# Designing a minibinder for a Cohaesibacter phosphodiesterase

The binder covers a surface where helices and loops meet, with hydrophobic side chains in the middle, exposed backbone along the loops and a cluster of charges at one edge. This surface belongs to the target, a glycerophosphodiester phosphodiesterase family protein from Cohaesibacter.

Target sequence: MFHAAGSLRDKGIVEIQGHRGARGLLAENTLPSFAYALSIGVCILEIDIQMTRDGVLVVTHDFRLSSSLARDDKGAWVDDGPEVIDLTYDELRRYDVGGLRSGTDYAARYPDQAFLNGIVIPTLDEVMALCRTKPAHEAALNIEIKSDPTRAVHRERGGQVIDALIATLKQQGFEDRVIVQSFDWALIDDLRDKAPNIERAYLTVEESEVEGDELRGHATVFSGSPWLGRSDFDANGGSVAAMLAKEKASFWSAFYRDLTAEKVADAHRLGLGVNAWTVNDFADIEHMIDIGVDGIISDYPARVQRVLIDRGLRWK

The binder has 66 residues and meets the target through its first and third helices.

Starting sequence: SIERQLFAFFIIFFNLGDEEMEKLLEYLEEEYKNTDDEDDKDFLEFLIFVLEHRIKVREKRKKKKE

The predicted pose of the binder on its target:
């Protein structure tokens, strides 16, 4: 399903990944958002998973139900919402996540997003069922496991989450239709040990001294970082690509502002594919294509398609 | 394009009441049978899938409240 570093680029093809579906147009991590992305010919859905208290893998990004995204079963916006890990799926599916709360900063970031009613947080099984429909039978998932290794509860549950994911992928016949990624590299280490045949991607944010960089101060790749699992930042001269090559990673999923043409070329020489996230503005999409990335993760996959068409390129 | 037009109607469909959703599902299934265009069939299949799922979610909520 997934291709060797740079091989699609040599054929004039860039991979497009629908970020939480198409968050710019429809509610993130929902079946409508996924169906839309698939309907316009996006072949990879980038989704976020967590596990409920009762062991169900669900598709949702935030650890806590957000006051910007979630309404209870009476239609009231959640304030001080529960954490996903503290709810059963029966409890979790009572919330409506189909629209953004007007007047919040989050809603202002996605002014074109439609407002729907009656939309629940889906299970991973339901997303895979969508991908088994005839028009989507060749679609793949880039699955981000949400975990914060600075929290003991996340570290303690990690093995259970990986076991549940592997079992689900095997039962559904999806082992060769997924990439699994995380910022919490200990989970990716565990996946490698338990199911080395499943493709792995490593999410990174590098240190930035650029004023105005939206992730400044949120680096995950640095000396002594809790995010790196068993990888040794210092032993690799601070090179992210070198670190990931030692892990025999399939992909580097890099924050787009951290990438340069040199870093992408180095990753390719080391056998890594490069996915850039989250690339929404046309100028940034153009730049990521120019520096040679293999895949673009976007809230606006149709914008990526438009840039590719204008350049005489294709997508997968 | 037809994809964008269908998804615009898709958005409207998700704000329907229960009876209206059932009638819409019947309509979309009939359109699926009657269209020869493969791209239109593909989009109808996506719409039907999401609508069927929404109907199931509402049915489960009604059972729990009873």
């Amino acid at each position: 399903m997934f291709h060797a570093a740079g091989s699609l680029r040599d054929k004039g093809i860039v991979e497009i990944q629908g970020h939480r579906g198409a968050r710019g147009l429809l509610a993130e991590n929902t079946l409508p958002s996924f169906a839309y992305a698939l309907s316009i010919g996006v072949c990879i859905l980038e989704i976020d998973i967590q596990m409920t208290r009762d062991g169900v893998l669900v598709v949702t990004h935030d650890f806590r139900l957000s006051s910007s995204l979630a309404r209870d079963d009476k239609g009231a916006w959640v304030d001080d919402g529960p954490e996903v890990i503290d709810l059963t799926y029966d409890e979790l599916r009572r919330y409506d996540v189909g629209g953004l709360r007007s007047g919040t900063d989050y809603a202002a970031r996605y002014p074109d997003q439609a407002f729907l009613n009656g939309i629940v947080i889906p299970t991973l099984d339901e997303v895979m069922a969508l991908c088994r429909t005839k028009p989507a039978h060749e679609a793949a998932l880039n699955i981000e496991i949400k975990s914060d290794p600075t929290r003991a509860v996340h570290r303690e549950r990690g093995g259970q989450v990986i076991d549940a994911l592997i079992a689900t992928l095997k039962q559904q016949g999806f082992e060769d239709r997924v990439i699994v990624q995380s910022f919490d590299w200990a989970l990716i280490d565990d996946l490698r040990d338990k199911a080395p045949n499943i493709e792995r991607a490593y999410l990174t944010v590098e240190e930035s001294e650029v004023e105005g960089d939206e992730l400044r101060g949120h680096a995950t790749v640095f000396s002594g970082s809790p995010w790196l699992g068993r990888s040794d930042f210092d032993a690799n001269g601070g090179s992210v690509a070198a670190m990931l090559a030692k892990e025999k990673a399939s992909f580097w999923s890099a924050f787009y502002r951290d990438l340069t043409a040199e870093k992408v070329a180095d990753a390719h020489r080391l056998g890594l594919g490069v996915n850039a996230w989250t690339v929404n503005d046309f100028a940034d999409i153009e730049h990521m294509i120019d520096i040679g990335v293999d895949g673009i993760i976007s809230d606006y996959p149709a914008r990526v398609q438009r840039v590719l068409i204008d350049r005489g390129l294709r997508w997968k | 394009s037809i994809e964008r037009q269908l998804f615009a109607f898709f958005i409207i469909f998700f704000n329907l009441g229960d009876e209206e959703m059932e009638k819409l599902l019947e309509y979309l299934e009939e359109e699926y049978k009657n269209t020869d265009d493969e791209d239109d069939k593909d989009f109808l299949e996506f719409l039907i899938f999401v609508l069927e799922h929404r109907i199931k979610v509402r049915e489960k909520r009604k059972k729990k409240k009873e």

All structures and outcomes here are computed, and none comes from a measurement. Each variant is made from the best design so far and compared with it, and its changes carry forward only if it does better.

## F10L/F14M/H53F

What happens when two phenylalanines in helix 1 lose their rings and helix 3 gains a phenylalanine? Predicted affinity decreases. Beforehand, binder Phe14 rests on target Leu116 and Ile119, binder His53 hydrogen-bonds to target Glu126, and binder Phe10 has no steady partner. The variant cannot be placed reliably, so its contacts are unknown.

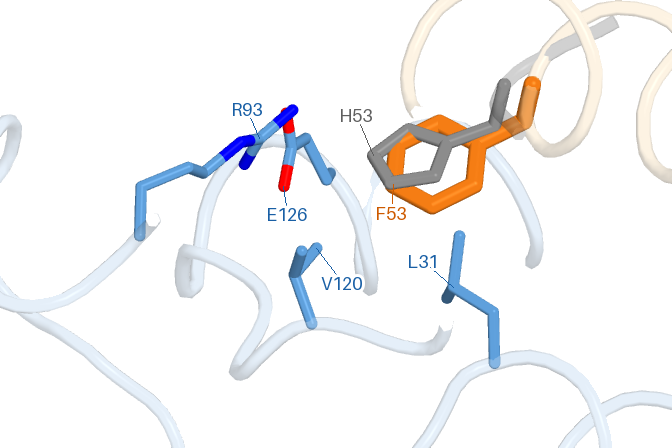
H53F near target Leu31, Arg93, Val120 and Glu126, with the old side chain gray, the new one orange and the target's residues blue. In every panel, a dashed line is a polar contact in that particular model; some don't hold up in repeat predictions, and the text doesn't count them.

## F46Y

Does adding a hydroxyl to this ring in helix 3 matter? The change is predicted to be beneficial, and it is kept. The ring stays against target Leu38, Ser39, Leu130, Pro135 and Ala136, and gains a hydrogen bond to the Pro135 backbone. Tyrosine probably suits a hydrophobic pocket with a polar rim.

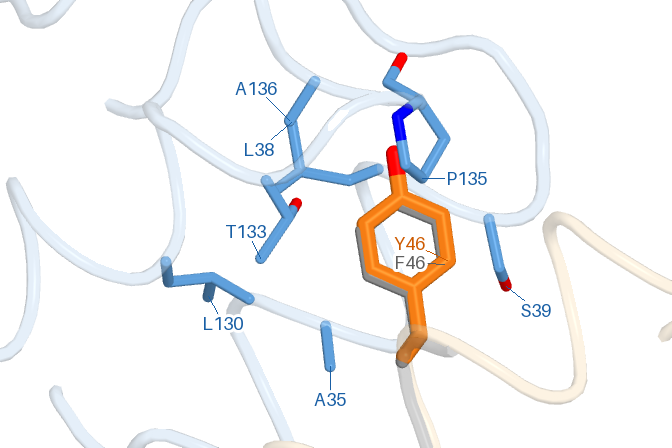
F46Y among target Leu38, Ser39, Leu130, Pro135 and Ala136.

## D42L

What if an aspartate in helix 3 becomes leucine? This is predicted to be strongly deleterious. Binder Asp42 lies against target Pro135, but no dependable model of the new complex emerges to explain the loss.

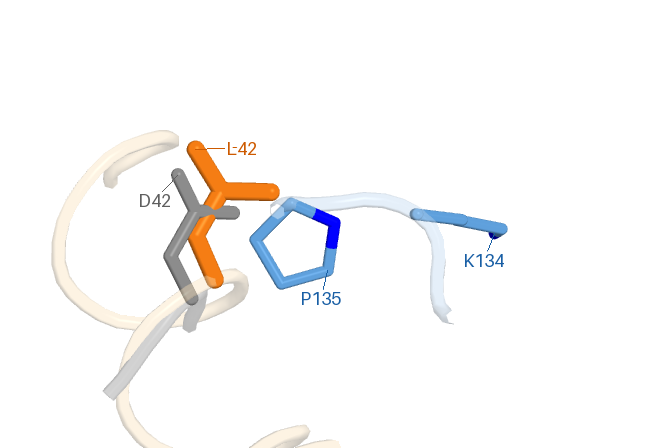
D42L beside target Lys134 and Pro135.

## F49Y

How does tyrosine fare one turn along from binder Tyr46? Predicted affinity decreases sharply. Binder Phe49 sits against target Leu31, Ala129, Leu130 and Thr133. A hydroxyl may be costly to bury there, though the variant's placement is too uncertain to tell.

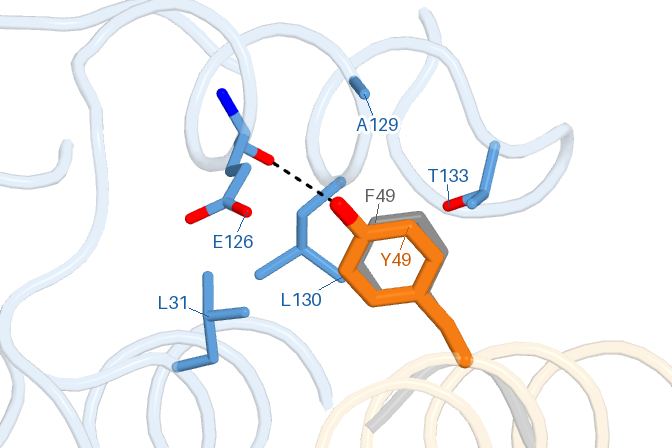
F49Y with target Leu31, Ala129, Leu130 and Thr133.

## K62E/K64E

What follows from reversing two charges near the binder's C-terminus? The pair is predicted to stabilize the complex and carries forward. Binder Lys64 sits near the similarly charged target Arg94, whereas Glu64 forms a salt bridge with it, despite the nearby target Asp90. Binder residue 62 has no steady contact in either form, so Glu64 is the likelier contributor, but neither change is tested alone.

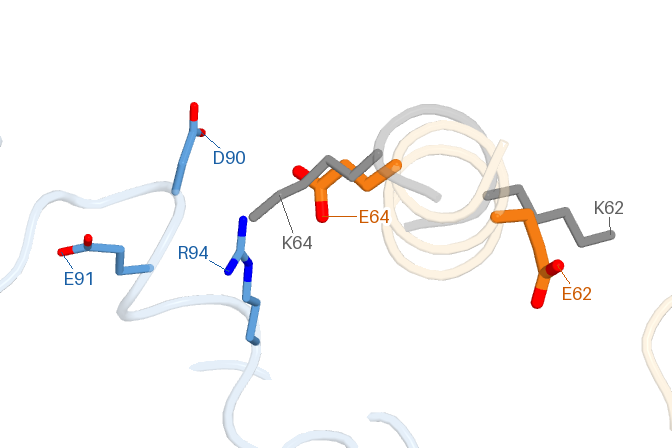
K64E and K62E, shown with target Asp90, Glu91 and Arg94.

## L6H/D42L

How does leucine at position 42 do alongside a histidine in helix 1? Together they are predicted to destabilize the complex greatly. Binder residue 6 only grazes the target before and after. Leu42 touches target Lys134 and Pro135, while binder Phe7 and Phe10 lose packing. Both D42L variants fare badly, perhaps because an acid is better suited near Lys134.

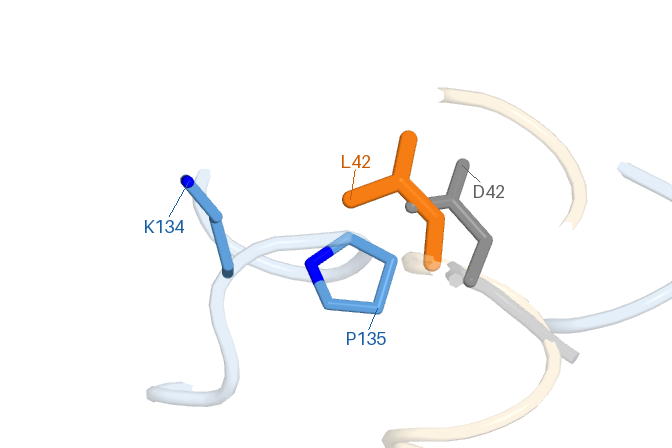
D42L next to target Lys134 and Pro135.

## F10L/V57L

What does a new leucine in each contacting helix do? The combination is predicted to be deleterious. Binder Phe10 by now reaches target Leu26, Pro32 and Ala35, of which Leu10 keeps only Pro32. Binder residue 57 stays on target Val120, while binder Arg61 loses its hydrogen bond to the target backbone. Either change could be responsible.

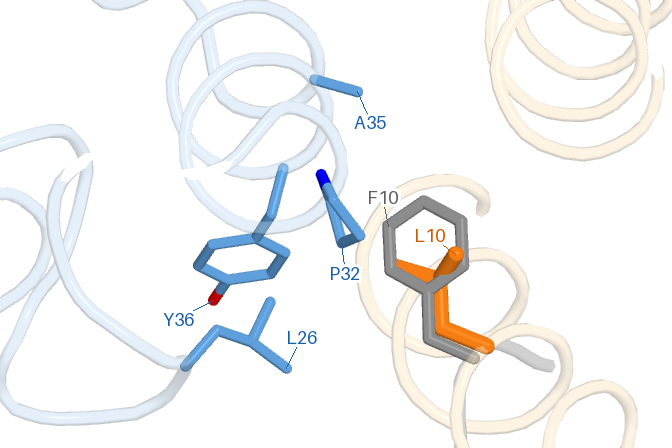
F10L facing target Leu26, Pro32, Ala35 and Tyr36.

## F14M/R54Y/K60L

What if methionine enters helix 1 while helix 3 gives up two positive charges? Predicted affinity decreases steeply. Met14 only brushes target Leu116 and Ile119, where phenylalanine packs. Tyr54 exchanges a hydrogen bond to the target Asn117 backbone for contact with Ile119, and Leu60 loses a salt bridge to target Asp90. The cost may be shared among these losses.

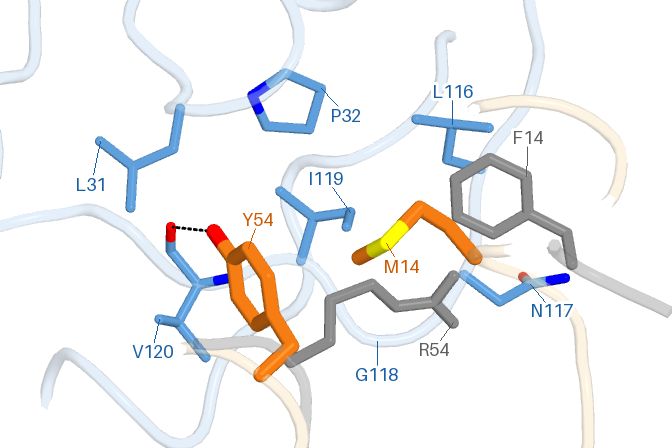
F14M and R54Y near target Leu116, Asn117, Gly118 and Ile119.

## L6K/I11V/E20Q

How does the binder respond to two changes in helix 1 and one in helix 2? Predicted affinity increases greatly, and all three are kept. Where Leu6 hardly makes contact, Lys6 lies along target Tyr36 and Ser39 and hydrogen-bonds to the Ser39 backbone. Val11 eases away from target Ala114, and residue 20 still has no steady contact. Binder Glu3, Phe10 and Asn15 gain interactions too, suggesting that the changes together seat helix 1 better.

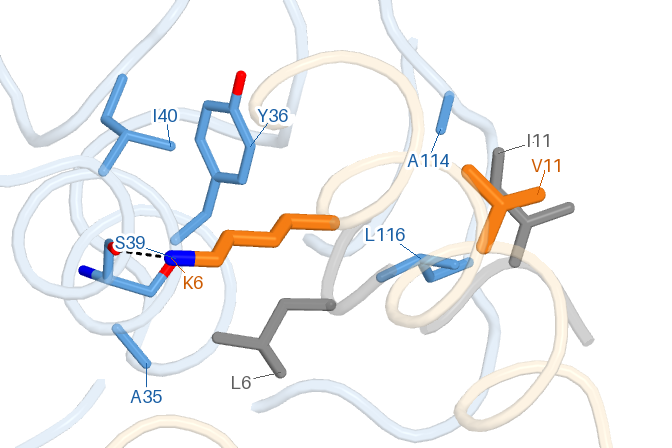
L6K and I11V with target Tyr36, Ser39, Ala114 and Leu116.

## V50I/R61A/E64N

What comes of enlarging a valine and removing two charges in helix 3? The variant is predicted to destabilize the complex. Ile50 adds contact with target Ala35, but Ala61 loses hydrogen bonds to the backbone of target Arg93 and Arg94, and Asn64 loses a salt bridge to Arg93. The polar losses plausibly outweigh the added packing.

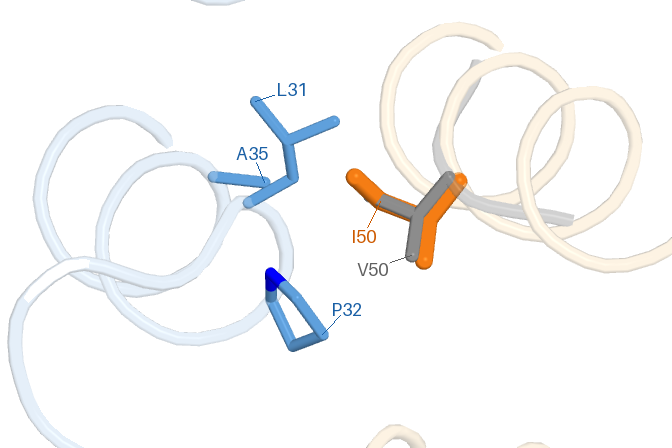
V50I beside target Leu31, Pro32 and Ala35.

## F10L/E45D

Do smaller side chains suit binder positions 10 and 45? The pair is predicted to be deleterious. Asp45 touches target Pro135 as glutamate does. Leu10 keeps target Leu26 and Tyr36 but loses Pro32 and Ala35, so the missing ring is the more apparent explanation.

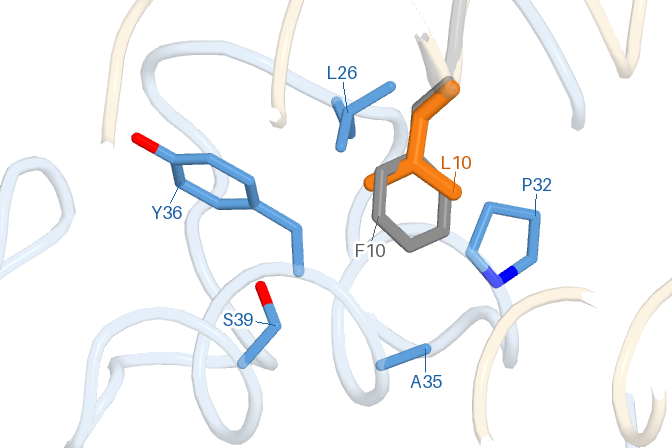
F10L among target Leu26, Pro32, Ala35, Tyr36 and Ser39.

## H53I

Can isoleucine stand in for the histidine in helix 3? Predicted affinity decreases. Both residues touch target Leu31, but only histidine contacts and hydrogen-bonds to target Glu126. That carboxylate appears to favor a donor, which isoleucine lacks.

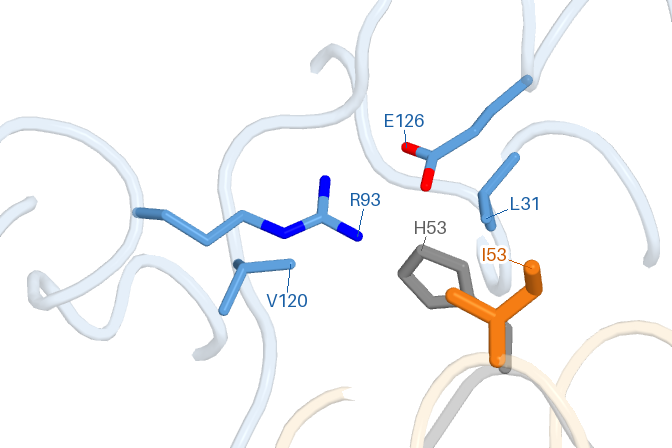
H53I near target Leu31, Arg93, Val120 and Glu126.

## F14H/Y46I

What happens with histidine at binder position 14 and isoleucine at 46? The effect is predicted to be severely deleterious. His14 retains little of phenylalanine's contact with target Leu116. Ile46 stays in the pocket but cannot make tyrosine's hydrogen bonds to the backbone of target Pro135 and Ala136. Helix 1 also seems to shift, as binder Ile12 gains contacts while Glu3 and Lys6 lose hydrogen bonds.

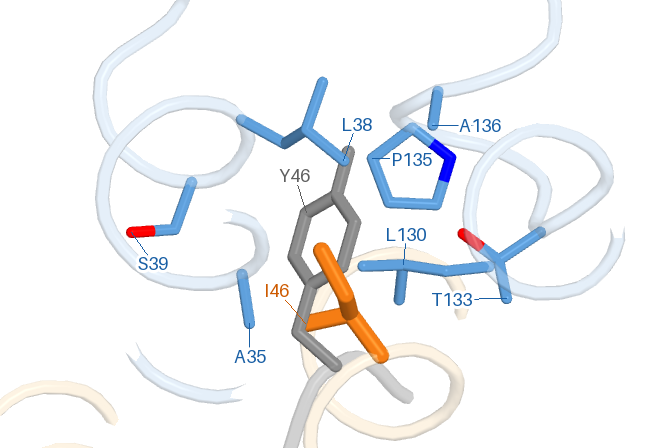
Y46I with target Ala35, Leu38, Leu130, Pro135 and Ala136.

## E3P/F10L

How does helix 1 take to a proline and a leucine? They are predicted to destabilize the complex markedly. Pro3 keeps contact with target Ile40 but loses Ala302 and the backbone hydrogen bond from Glu3 to target Tyr36. Leu10 holds only Tyr36. Every F10L variant does worse, although that change never appears alone.

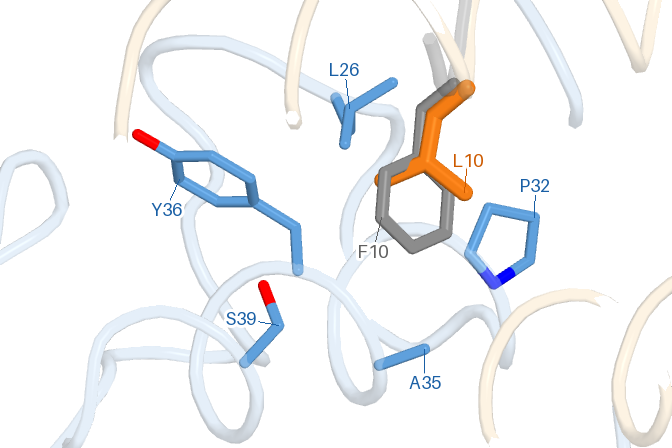
F10L shown against target Leu26, Pro32, Ala35 and Tyr36.

## F14H/Y46L

What if His14 is paired with leucine at binder position 46? Again, predicted affinity decreases sharply. His14 merely skims target Leu116, and Leu46 touches target Leu38, Ser39 and Pro135 without tyrosine's hydrogen bonds. Since both aliphatic replacements come with F14H, the effects of the two positions cannot be separated.

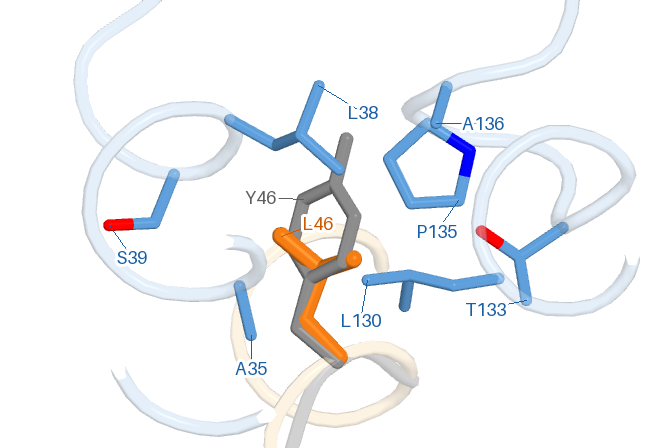
Y46L among target Leu38, Ser39, Leu130, Pro135 and Ala136.

## L16A/R54Q

What results from trimming a loop leucine and putting glutamine in helix 3? The changes are predicted to be beneficial, and both are kept. Binder residue 16 has no steady target contact either way. Gln54 preserves arginine's hydrogen bond to the target Gly118 backbone but gives up Asn117 and Ile119. Binder Phe14 and Val50 gain packing while Tyr46 and Phe49 lose some, so the contacts do not clearly explain the gain.

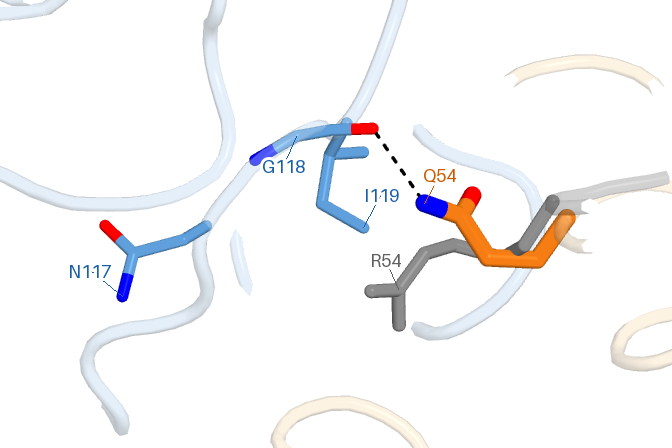
R54Q beside target Asn117, Gly118 and Ile119.

## K6H

How does histidine compare with lysine in helix 1? The change is predicted to be about neutral, so Lys6 stays. His6 keeps the packing against target Tyr36 and Ser39 and the hydrogen bond to the Ser39 backbone. It adds contact with target Ile40 and another bond to Ser39, possibly offset by a lost salt bridge between binder Glu64 and target Arg94.

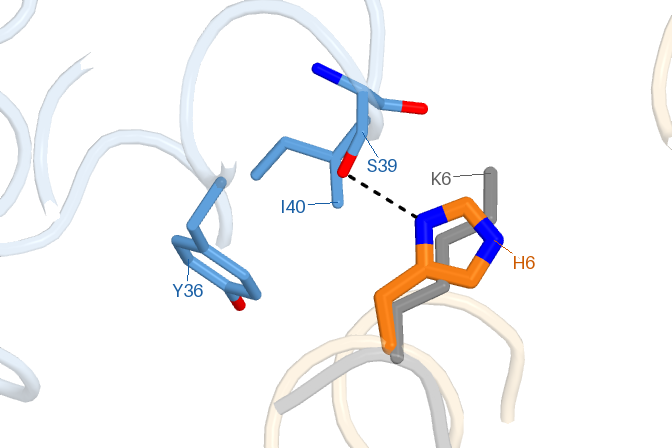
K6H with target Tyr36, Ser39 and Ile40.

## The resulting design

The best design overall carries L6K/I11V/L16A/E20Q/F46Y/R54Q/K62E/K64E. Its predicted affinity is far above that of the start, and its interface is modelled with confidence.

Final sequence: SIERQKFAFFVIFFNAGDEQMEKLLEYLEEEYKNTDDEDDKDFLEYLIFVLEHQIKVREKREKEKE

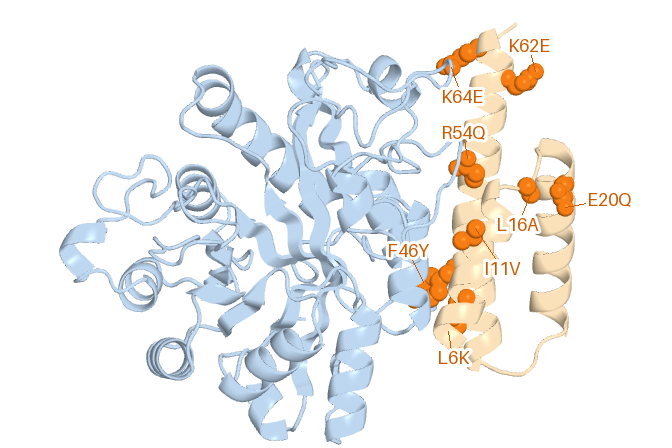
The final complex, with the target pale blue, the binder pale orange and side chains that differ from the start as orange spheres.

## What this target wants from a binder

The predictions favor an aromatic core. In helix 1, binder Phe7, Phe10 and Phe14 cover the target around Pro32, Tyr36 and Leu116. In helix 3, position 46 favors tyrosine, which both packs and bonds to the target backbone, while position 49 favors phenylalanine against target Ala129 and Leu130.

Around that core, the models favor polar side chains with partners: lysine or histidine at binder position 6 for target Ser39, histidine at 53 for target Glu126, and glutamate at 64 for target Arg93 and Arg94. Binder Gln54 and Arg61 supply hydrogen bonds to the target's loop backbone.

The clearest changes to avoid, each predicted to be deleterious alone, are D42L, F49Y and H53I. Replacing the large aromatic residues at binder positions 10, 14 or 46 also looks unfavorable, though that evidence comes from combined changes.